The starting design is a 65-residue minibinder that lays its second and third strands across a sheet of the YwqK family antitoxin from a Verrucomicrobiales bacterium. All structures and binding outcomes here are computed rather than measured.

Target: MGFNYYLLLSVLWQAFLFECSSPAESEINSDNQSKLRTNLKNLDIIGDGPDLENPIFVKKNTQTPVSLKVFENYKSGQKKAIGSLKNGKHQGSWFYWYESGEKKCDINFLNGNRHGVWIFWHKNGERKYIGKYSNGKMDGHWIYWHENGNKRFEGSFKEGKMSNGKYWNSKGETVNSLKEAK

Starting design: MKLTSDEIERKAFKLARRLFREGKLDENDAYEIEDEDGNTYTVLLEADDDNLFPILVVIIEEEEE

Backbone model:
């Protein structure tokens, strides 16, 4: 029981580590990826410096960044998010839901930066925001709606700066600022 | 001197997370960020409560009238 028992446990531990870093993780990028989603709560987060300025998702108890299809649930068990990570960073399409089950947003990332088309809905199912990000900054036309479906704001953005804008209150009347657009 | 887009975004993220944790974030409200020179920046905030990535901070700078 003594000496060989410890050696056996060491071998099993090495086989476990080899299996966890085996080619099976590369298969997550296959056409069957929808069946291989990992719960985000089972990953660790690392980053540069004490403030985690560049957070990266890694395998639990390792420093190894993951490239996985992932999900997150609310504490109630209701779905909260699904998406993908690449080298530990948000990548591609991400989908979020309110806890009550309605769609919250369809959003996109490139190498952890906000990118591409971003669509949000109010909890009541009406559109909330539609626009685009480039290199992490708002870019192009953005439209914001009130919960009743009336436009609230429409504007053009370049590198995160608005160049013009139109604002409406919830009754559909033109106003001069976002603060007045209630 | 006005804040850069990156500086506004960092302040907006911090504000959104704090308000969300305190239960005070109304995602339908506009909020103001003020710099040390008294300039103001109007933002729309959307944040998630988890330790993951904040989903959205929408930054809208209004033109001066």
């Amino acid at each position: 029981m003594g000496f060989n028992y410890y050696l056996l446990l060491s071998v099993l531990w090495q086989a476990f580590l080899f299996e966890c870093s085996s080619p099976a993780e590369s298969e997550i990028n296959s056409d069957n990826q929808s069946k291989l989603r990992t719960n985000l709560k089972n990953l660790d987060i690392i980053g540069d410096g004490p403030d985690l300025e560049n957070p990266i998702f890694v395998k639990k108890n390792t420093q190894t960044p993951v490239s996985l299809k992932v999900f997150e649930n609310y504490k109630s068990g209701q779905k909260k998010a699904i998406g993908s990570l690449k080298n530990g960073k948000h990548q591609g399409s991400w989908f979020y839901w309110y806890e009550s089950g309605e769609k919250k947003c369809d959003i996109n990332f490139l190498n952890g930066n906000r990118h591409g088309v971003w669509i949000f809905w109010h909890k009541n199912g009406e559109r909330k925001y539609i626009g685009k990000y480039s290199n992490g900054k708002m870019d192009g036309h953005w439209i914001y709606w009130h919960e009743n479906g009336n436009k609230r704001f429409e504007g053009s953005f370049k590198e995160g700066k608005m160049s013009n804008g139109k604002y409406w209150n919830s009754k559909g009347e033109t106003v001069n600022s976002l603060k007045e657009a209630k | 001197m006005k804040l850069t887009s990156d500086e506004i975004e960092r302040k907006a993220f911090k504000l959104a997370r704090r308000l969300f944790r305190e239960g005070k974030l109304d995602e339908n409200d506009a909020y103001e960020i003020e710099d040390e020179d008294g300039n103001t920046y109007t933002v729309l905030l959307e944040a998630d409560d988890d330790n993951l990535f904040p989903i959205l901070v929408v930054i809208i700078e209004e033109e001066e009238e």

At the centre, binder Leu44, Ile55 and Leu56 rest on aromatic target residues, among them Tyr96, Trp118, Phe120 and Tyr144. Around them, acidic binder side chains pair with target Lys80, Arg114, Lys128 and Lys137.

## Variant 1

The predicted binding call for Val58His is essentially no change. This third-strand valine only grazes target Tyr133 and Met138, and histidine only grazes Phe157, so little appears to be at stake. The starting design remains the current lead.

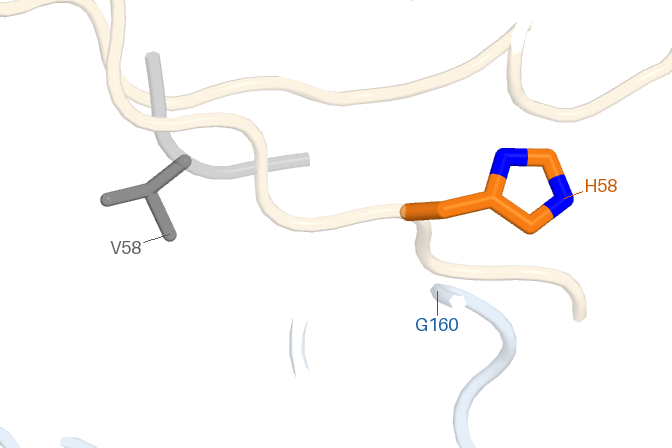
Val58His near target Gly160, with the old binder overlaid on the new pose (old side chain gray, new orange, target residues blue). Dashes in these pictures mark polar contacts in a single prediction; some don't hold up in repeat predictions, and the text doesn't count them.

## Variant 2

In the Leu56Phe variant, modelled binding is stronger than in the current lead. This third-strand position trades packing against target Trp118, Phe120 and Tyr129 for a backbone hydrogen bond to Arg114. Binder Val57 and Ile59 gain contact with target Phe120 and Met138, suggesting a better-seated strand. The mutation is kept.

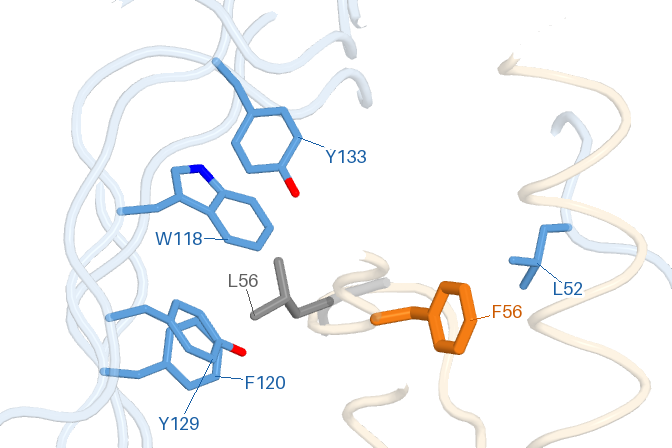
Leu56Phe with target Trp118, Phe120 and Tyr129.

## Variant 3

Glu9Lys/Glu27Lys/Asn28Leu/Ile60Val is predicted to be strongly unfavorable. No reliable pose emerges, so the new contacts are unknown. Both glutamates had formed salt bridges, with target Arg114 and Lys128, and lysines plausibly turn that attraction into repulsion.

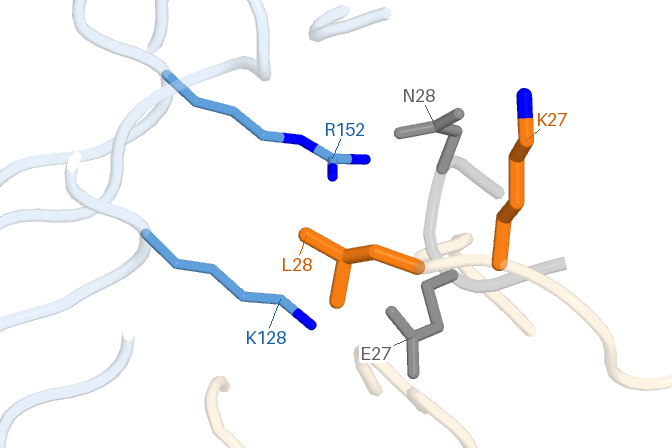
Asn28Leu and Glu27Lys, overlaid on the earlier pose, with target Lys128 and Arg152.

## Variant 4

With Ala30Leu/Asp48Gln/Phe53Trp, computed binding weakens. The loop tryptophan hydrogen-bonds to target His90, but neutralizing binder Asp48 removes a salt bridge to target Lys104. The loop around binder position 30 also loses polar links to target Arg152 and Lys182.

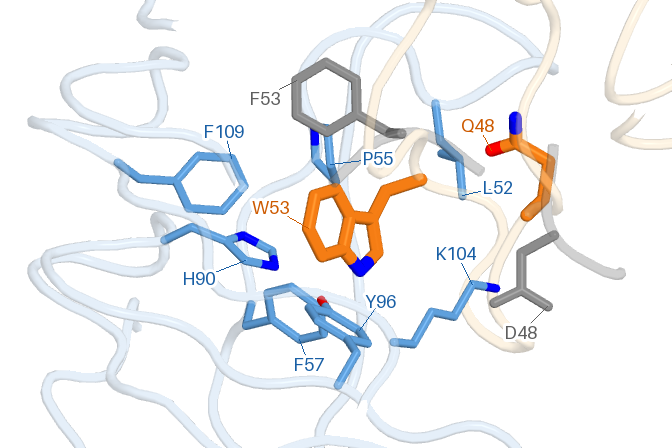
Phe53Trp and Asp48Gln with target Pro55, His90 and Lys104.

## Variant 5

Adding Asp6Arg/Asp48Trp/Ile59Met is expected to make binding weaker. Tryptophan reaches target Cys105 and Phe120, and methionine reaches Phe153 and Leu178. However, the pose shifts, and losing the aspartates' salt bridges to target Lys137 and Lys104 may outweigh the new packing.

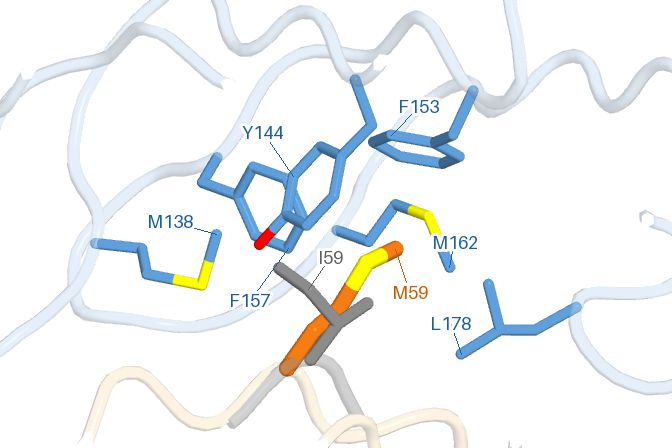
Ile59Met with target Tyr144, Phe153 and Leu178.

## Variant 6

The computed call for Phe13Tyr/Glu46Gln/Asp48Ile/Ile59Phe is a gain. In a shifted pose, binder Ile48 exchanges a salt bridge for packing against target Tyr96, Ile107, Trp118 and Phe120. Also on the second strand, Gln46 replaces its salt bridge with hydrogen bonds to target Lys128 and Tyr144. Binder Phe59 keeps the isoleucine's partners and adds target Tyr129, Trp142 and Phe153, while Tyr13 on the binder's helix makes no lasting contact.

Covering aromatic surface with nonpolar side chains probably helps, although no mutation is isolated. All four are carried forward.

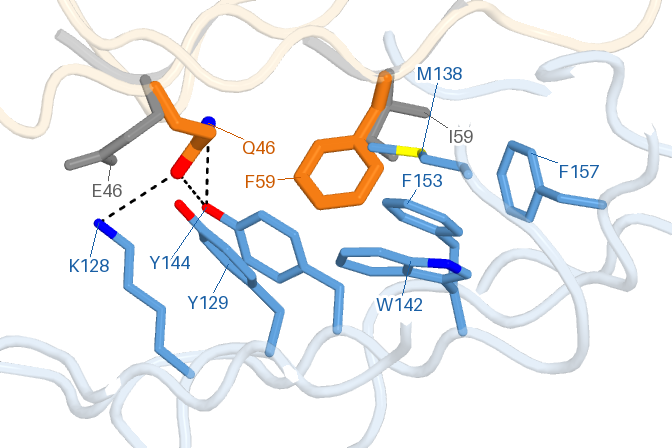
Ile59Phe and Glu46Gln with target Lys128, Tyr129, Trp142 and Tyr144.

## Variant 7

In the Arg17Tyr/Ala30Trp/Gln46Leu variant, predicted binding is weaker than in the current lead. Leucine still touches target Tyr129 but cannot hydrogen-bond to Lys128 or Tyr144, suggesting that this spot suits a polar group. The loop tryptophan also gives up alanine's contact with target Leu178.

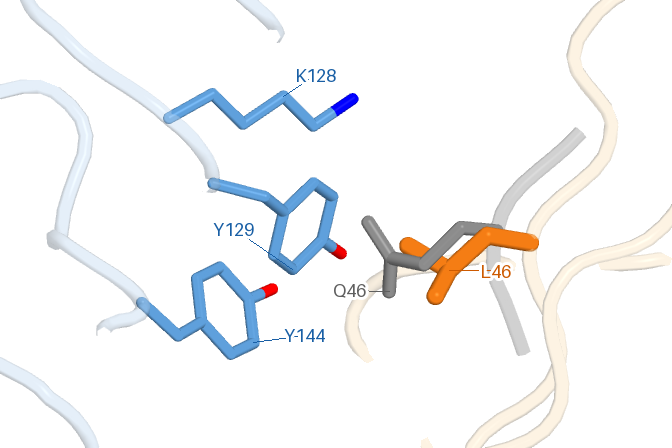
Gln46Leu with target Lys128, Tyr129 and Tyr144.

## Variant 8

Ile48Met/Phe59Asn/Ile60Tyr/Glu62Lys is unfavorable for modelled binding. The small, polar asparagine abandons the aromatic cluster that phenylalanine occupied, and lysine loses glutamate's hydrogen bonds to the target backbone at Asn164 and Gly165. The tyrosine's new contact with target Tyr167 evidently does not compensate.

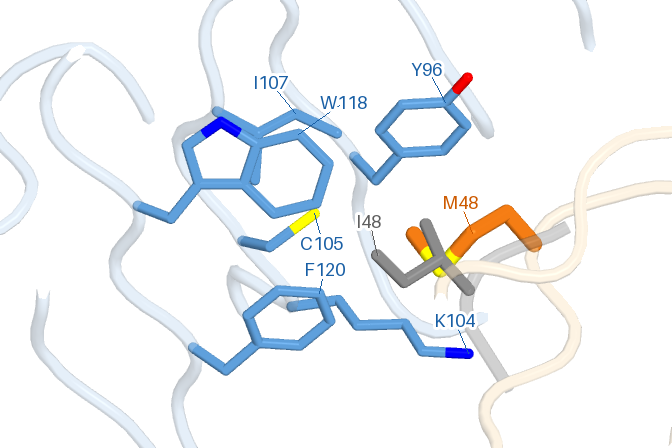
Ile48Met with target Tyr96, Lys104 and Phe120.

## Variant 9

With Ser5Gln/Asn51Pro/Val57Ile, predicted binding improves. On the helix, the longer glutamine hydrogen-bonds to the backbone of target Gly160 and lies against Lys161. Proline replaces a hydrogen bond to target Glu72 with packing against Leu40 and Glu72, while isoleucine keeps valine's partners, target Trp118 and Tyr129.

The pose shifts, and binder Asp50 gains hydrogen bonds to target His90 and Tyr96, perhaps because proline constrains its loop. This variant becomes the current lead.

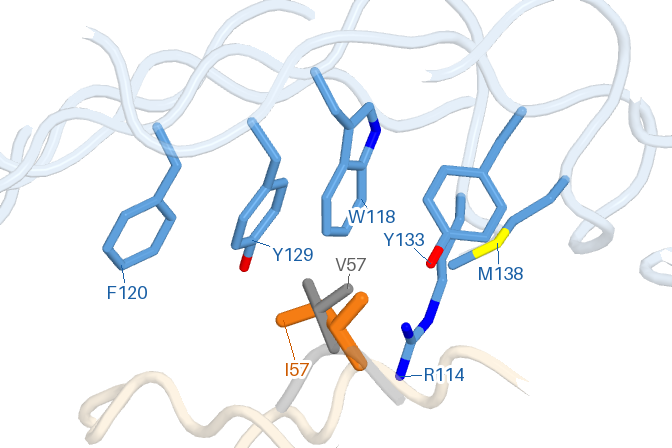
Val57Ile with target Trp118 and Tyr129.

## Variant 10

Introducing Glu61Asn is expected to weaken binding. The loop glutamate lay against target Ser177 and Leu178 and hydrogen-bonded to the latter's backbone. Asparagine meets target Met162 instead, probably lacking the reach or charge to hold that anchor.

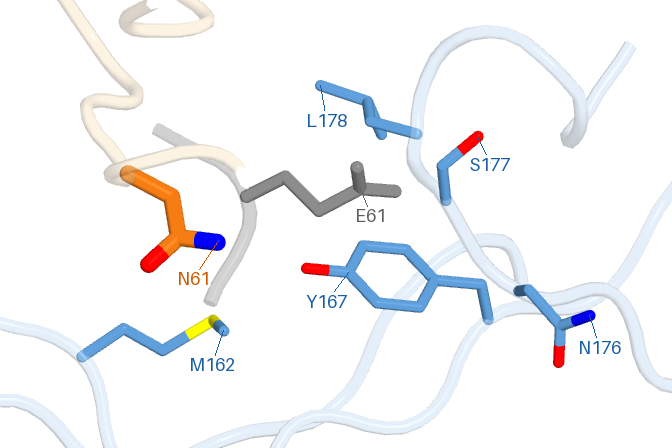
Glu61Asn with target Met162, Ser177 and Leu178.

## Variant 11

The modelled call for Leu45Ile/Phe56Leu/Ile57Thr/Phe59Met is a loss. Methionine packs widely but leaves target Tyr129 and Trp142, and threonine replaces packing against Tyr129 with a hydrogen bond. Binder Gln46 also parts from target Tyr144. Thinner coverage of the aromatic surface is a plausible cause.

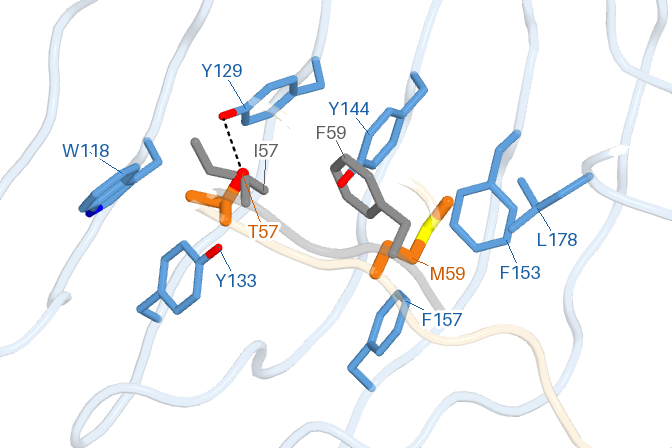
Phe59Met and Ile57Thr with target Trp118, Tyr129 and Tyr144.

## Variant 12

In the Phe56Val variant, computed binding is weaker than in the current lead. Valine touches target Trp118 but loses the backbone hydrogen bond to Arg114. Binder Leu44, Ile48 and Phe59 also shed contacts, again suggesting that position 56 influences how the strands sit.

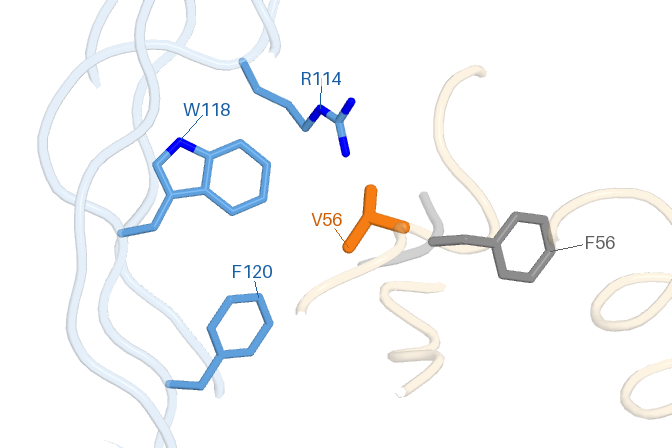
Phe56Val with target Arg114, Trp118 and Phe120.

## Variant 13

Ala30Gln/Leu44Ala/Phe53Trp/Glu61Leu is predicted to be highly unfavorable. Alanine is too short to keep the second strand's packing against target Tyr144 and Arg152, and leucine cannot reproduce glutamate's hydrogen bond to target Leu178. The binder shifts, and its Gln46 also loses hold of target Tyr144.

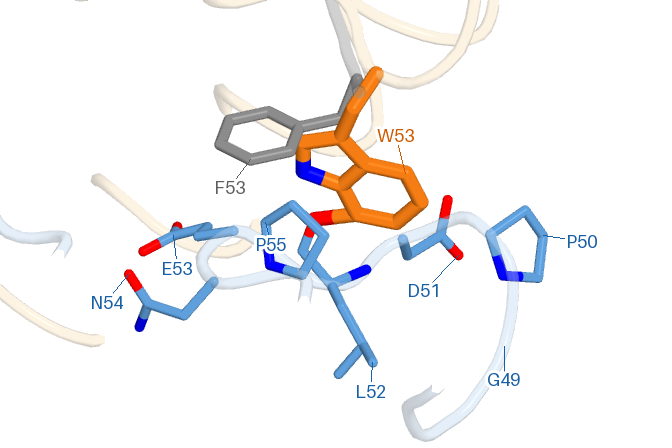
Phe53Trp with target Leu52 and Pro55.

## Variant 14

With Asp49Asn/Phe59Ile/Ile60Ala, modelled binding weakens sharply. Asparagine forfeits the loop's salt bridge to target Lys80, and isoleucine falls short of target Trp142 and Phe153. These losses probably matter more than the change at binder position 60, which only brushes the target before and after.

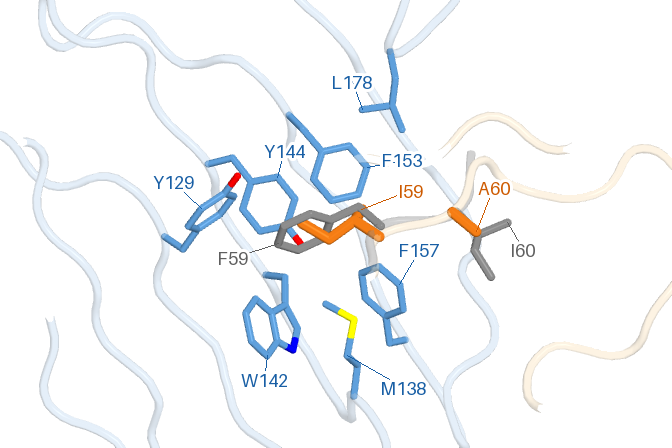
Phe59Ile and Ile60Ala with target Trp142, Tyr144 and Phe153.

## Variant 15

Adding Asn28Asp/Ala30Val/Phe53Pro is expected to leave binding about the same. Among these loop mutations, aspartate adds a salt bridge to target Arg152, valine keeps alanine's partners, and proline loses target His90. Gains and losses may cancel, and the current lead is retained.

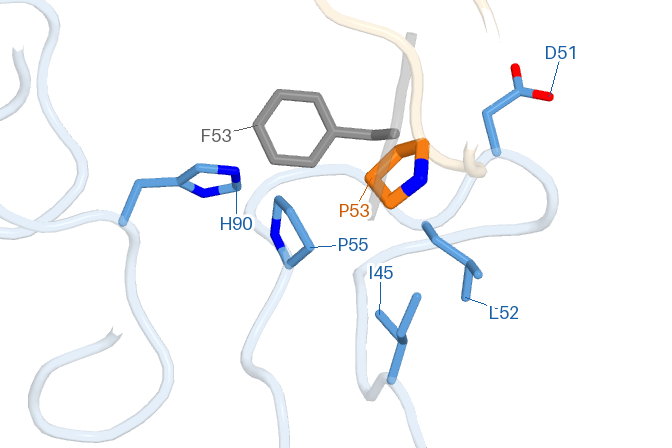
Phe53Pro with target Pro55 and His90.

## Variant 16

The predicted call for Glu9Gln/Asp49Glu/Ile57Tyr is a large loss. The new glutamate preserves the salt bridge to target Lys80, but glutamine gives up the one to Lys137. Tyrosine meets target Arg114 instead of Tyr129, and its bulk may contribute to the accompanying shift in pose.

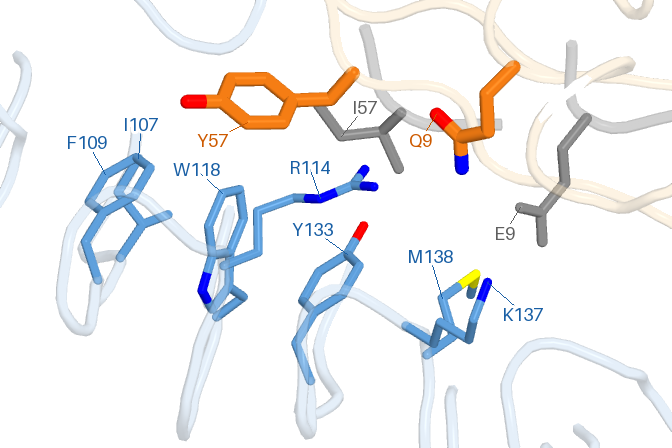
Ile57Tyr and Glu9Gln with target Arg114, Trp118 and Lys137.

## Variant 17

In the Ala30Ile/Leu52Lys/Ile57Asp/Glu61Val variant, modelled binding is weaker than in the current lead. Binder Leu52 nestled among target Ile45, Pro55, Ile56, Phe57 and His90, of which lysine retains only Ile45. Aspartate gains a salt bridge to target Arg114 but likely pays for shedding water among aromatic rings. Valine loses the hydrogen bond to target Leu178.

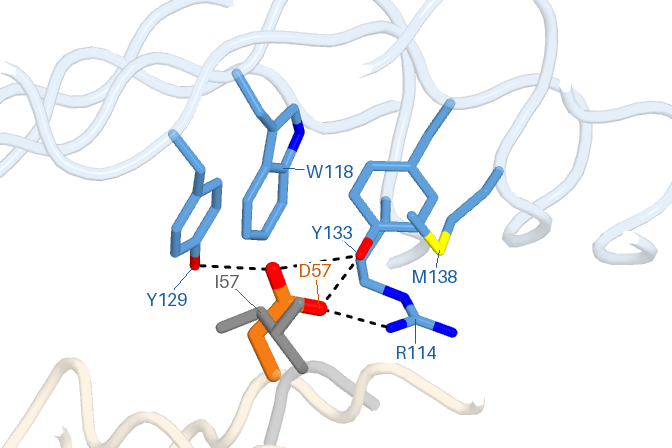
Ile57Asp with target Arg114, Trp118, Tyr129 and Tyr133.

## Variant 18

Asp50Ser/Phe53Tyr/Phe56Leu/Phe59Met is computed to be strongly unfavorable. Serine loses the hydrogen bonds to target His90 and Tyr96, leucine loses the backbone bond to target Arg114, and methionine again misses target Tyr129 and Trp142. Loosening several regions together may explain the size of the drop.

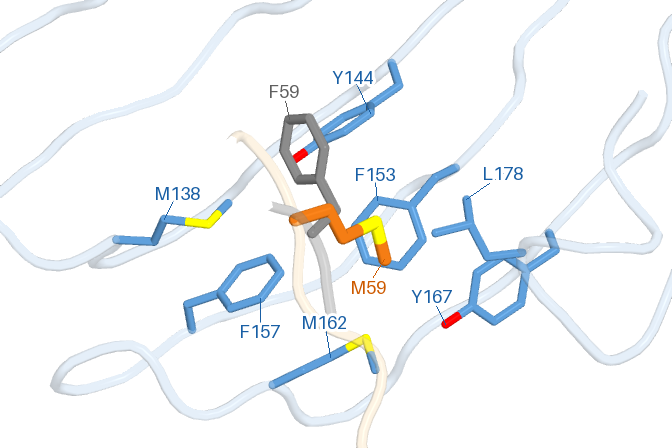
Phe59Met with target Tyr144, Phe153 and Met162.

## The final design

The best design is variant 9, which carries Ser5Gln/Phe13Tyr/Glu46Gln/Asp48Ile/Asn51Pro/Leu56Phe/Val57Ile/Ile59Phe. It is predicted to bind far better than the starting design, with a confidently modelled interface.

Final sequence: MKLTQDEIERKAYKLARRLFREGKLDENDAYEIEDEDGNTYTVLLQAIDDPLFPIFIVFIEEEEE

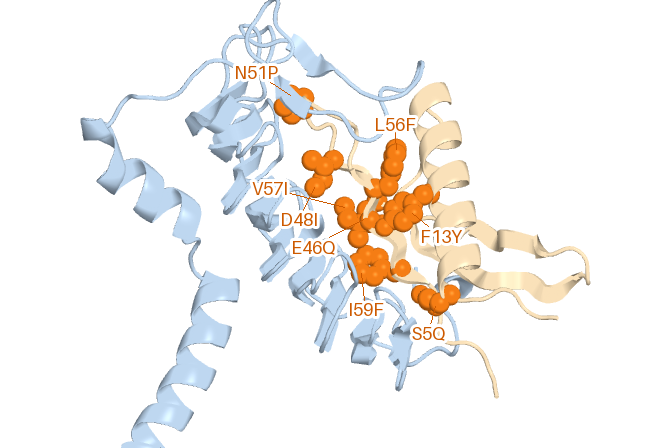
The final complex, with the target pale blue, the binder pale orange and mutated side chains as orange spheres.

## What the target wants

The predictions favor nonpolar coverage of the target's aromatic sheet by binder Leu44, Ile48, Ile57 and Phe59, with Pro51 and Leu52 extending the packing from a loop. They also favor binder Phe56, the only gain isolated by a single mutation, which seems to act through the seating of its strand.

Around this core, they favor polar groups with specific partners: binder Gln46 with target Lys128 and Tyr144, binder Asp50 with target His90 and Tyr96, and binder Gln5, Glu61 and Glu62 with the target backbone. Acidic residues at binder positions 6, 9, 27 and 49 complement the target's lysines.

The predictions argue against reversing those charges, shortening binder Leu44 or Glu61, replacing the phenylalanines at 56 and 59, or putting polar side chains at 52 and 57. Most of these preferences come from combined mutations, so they are firmest at positions 56 and 61, where mutations were tested alone.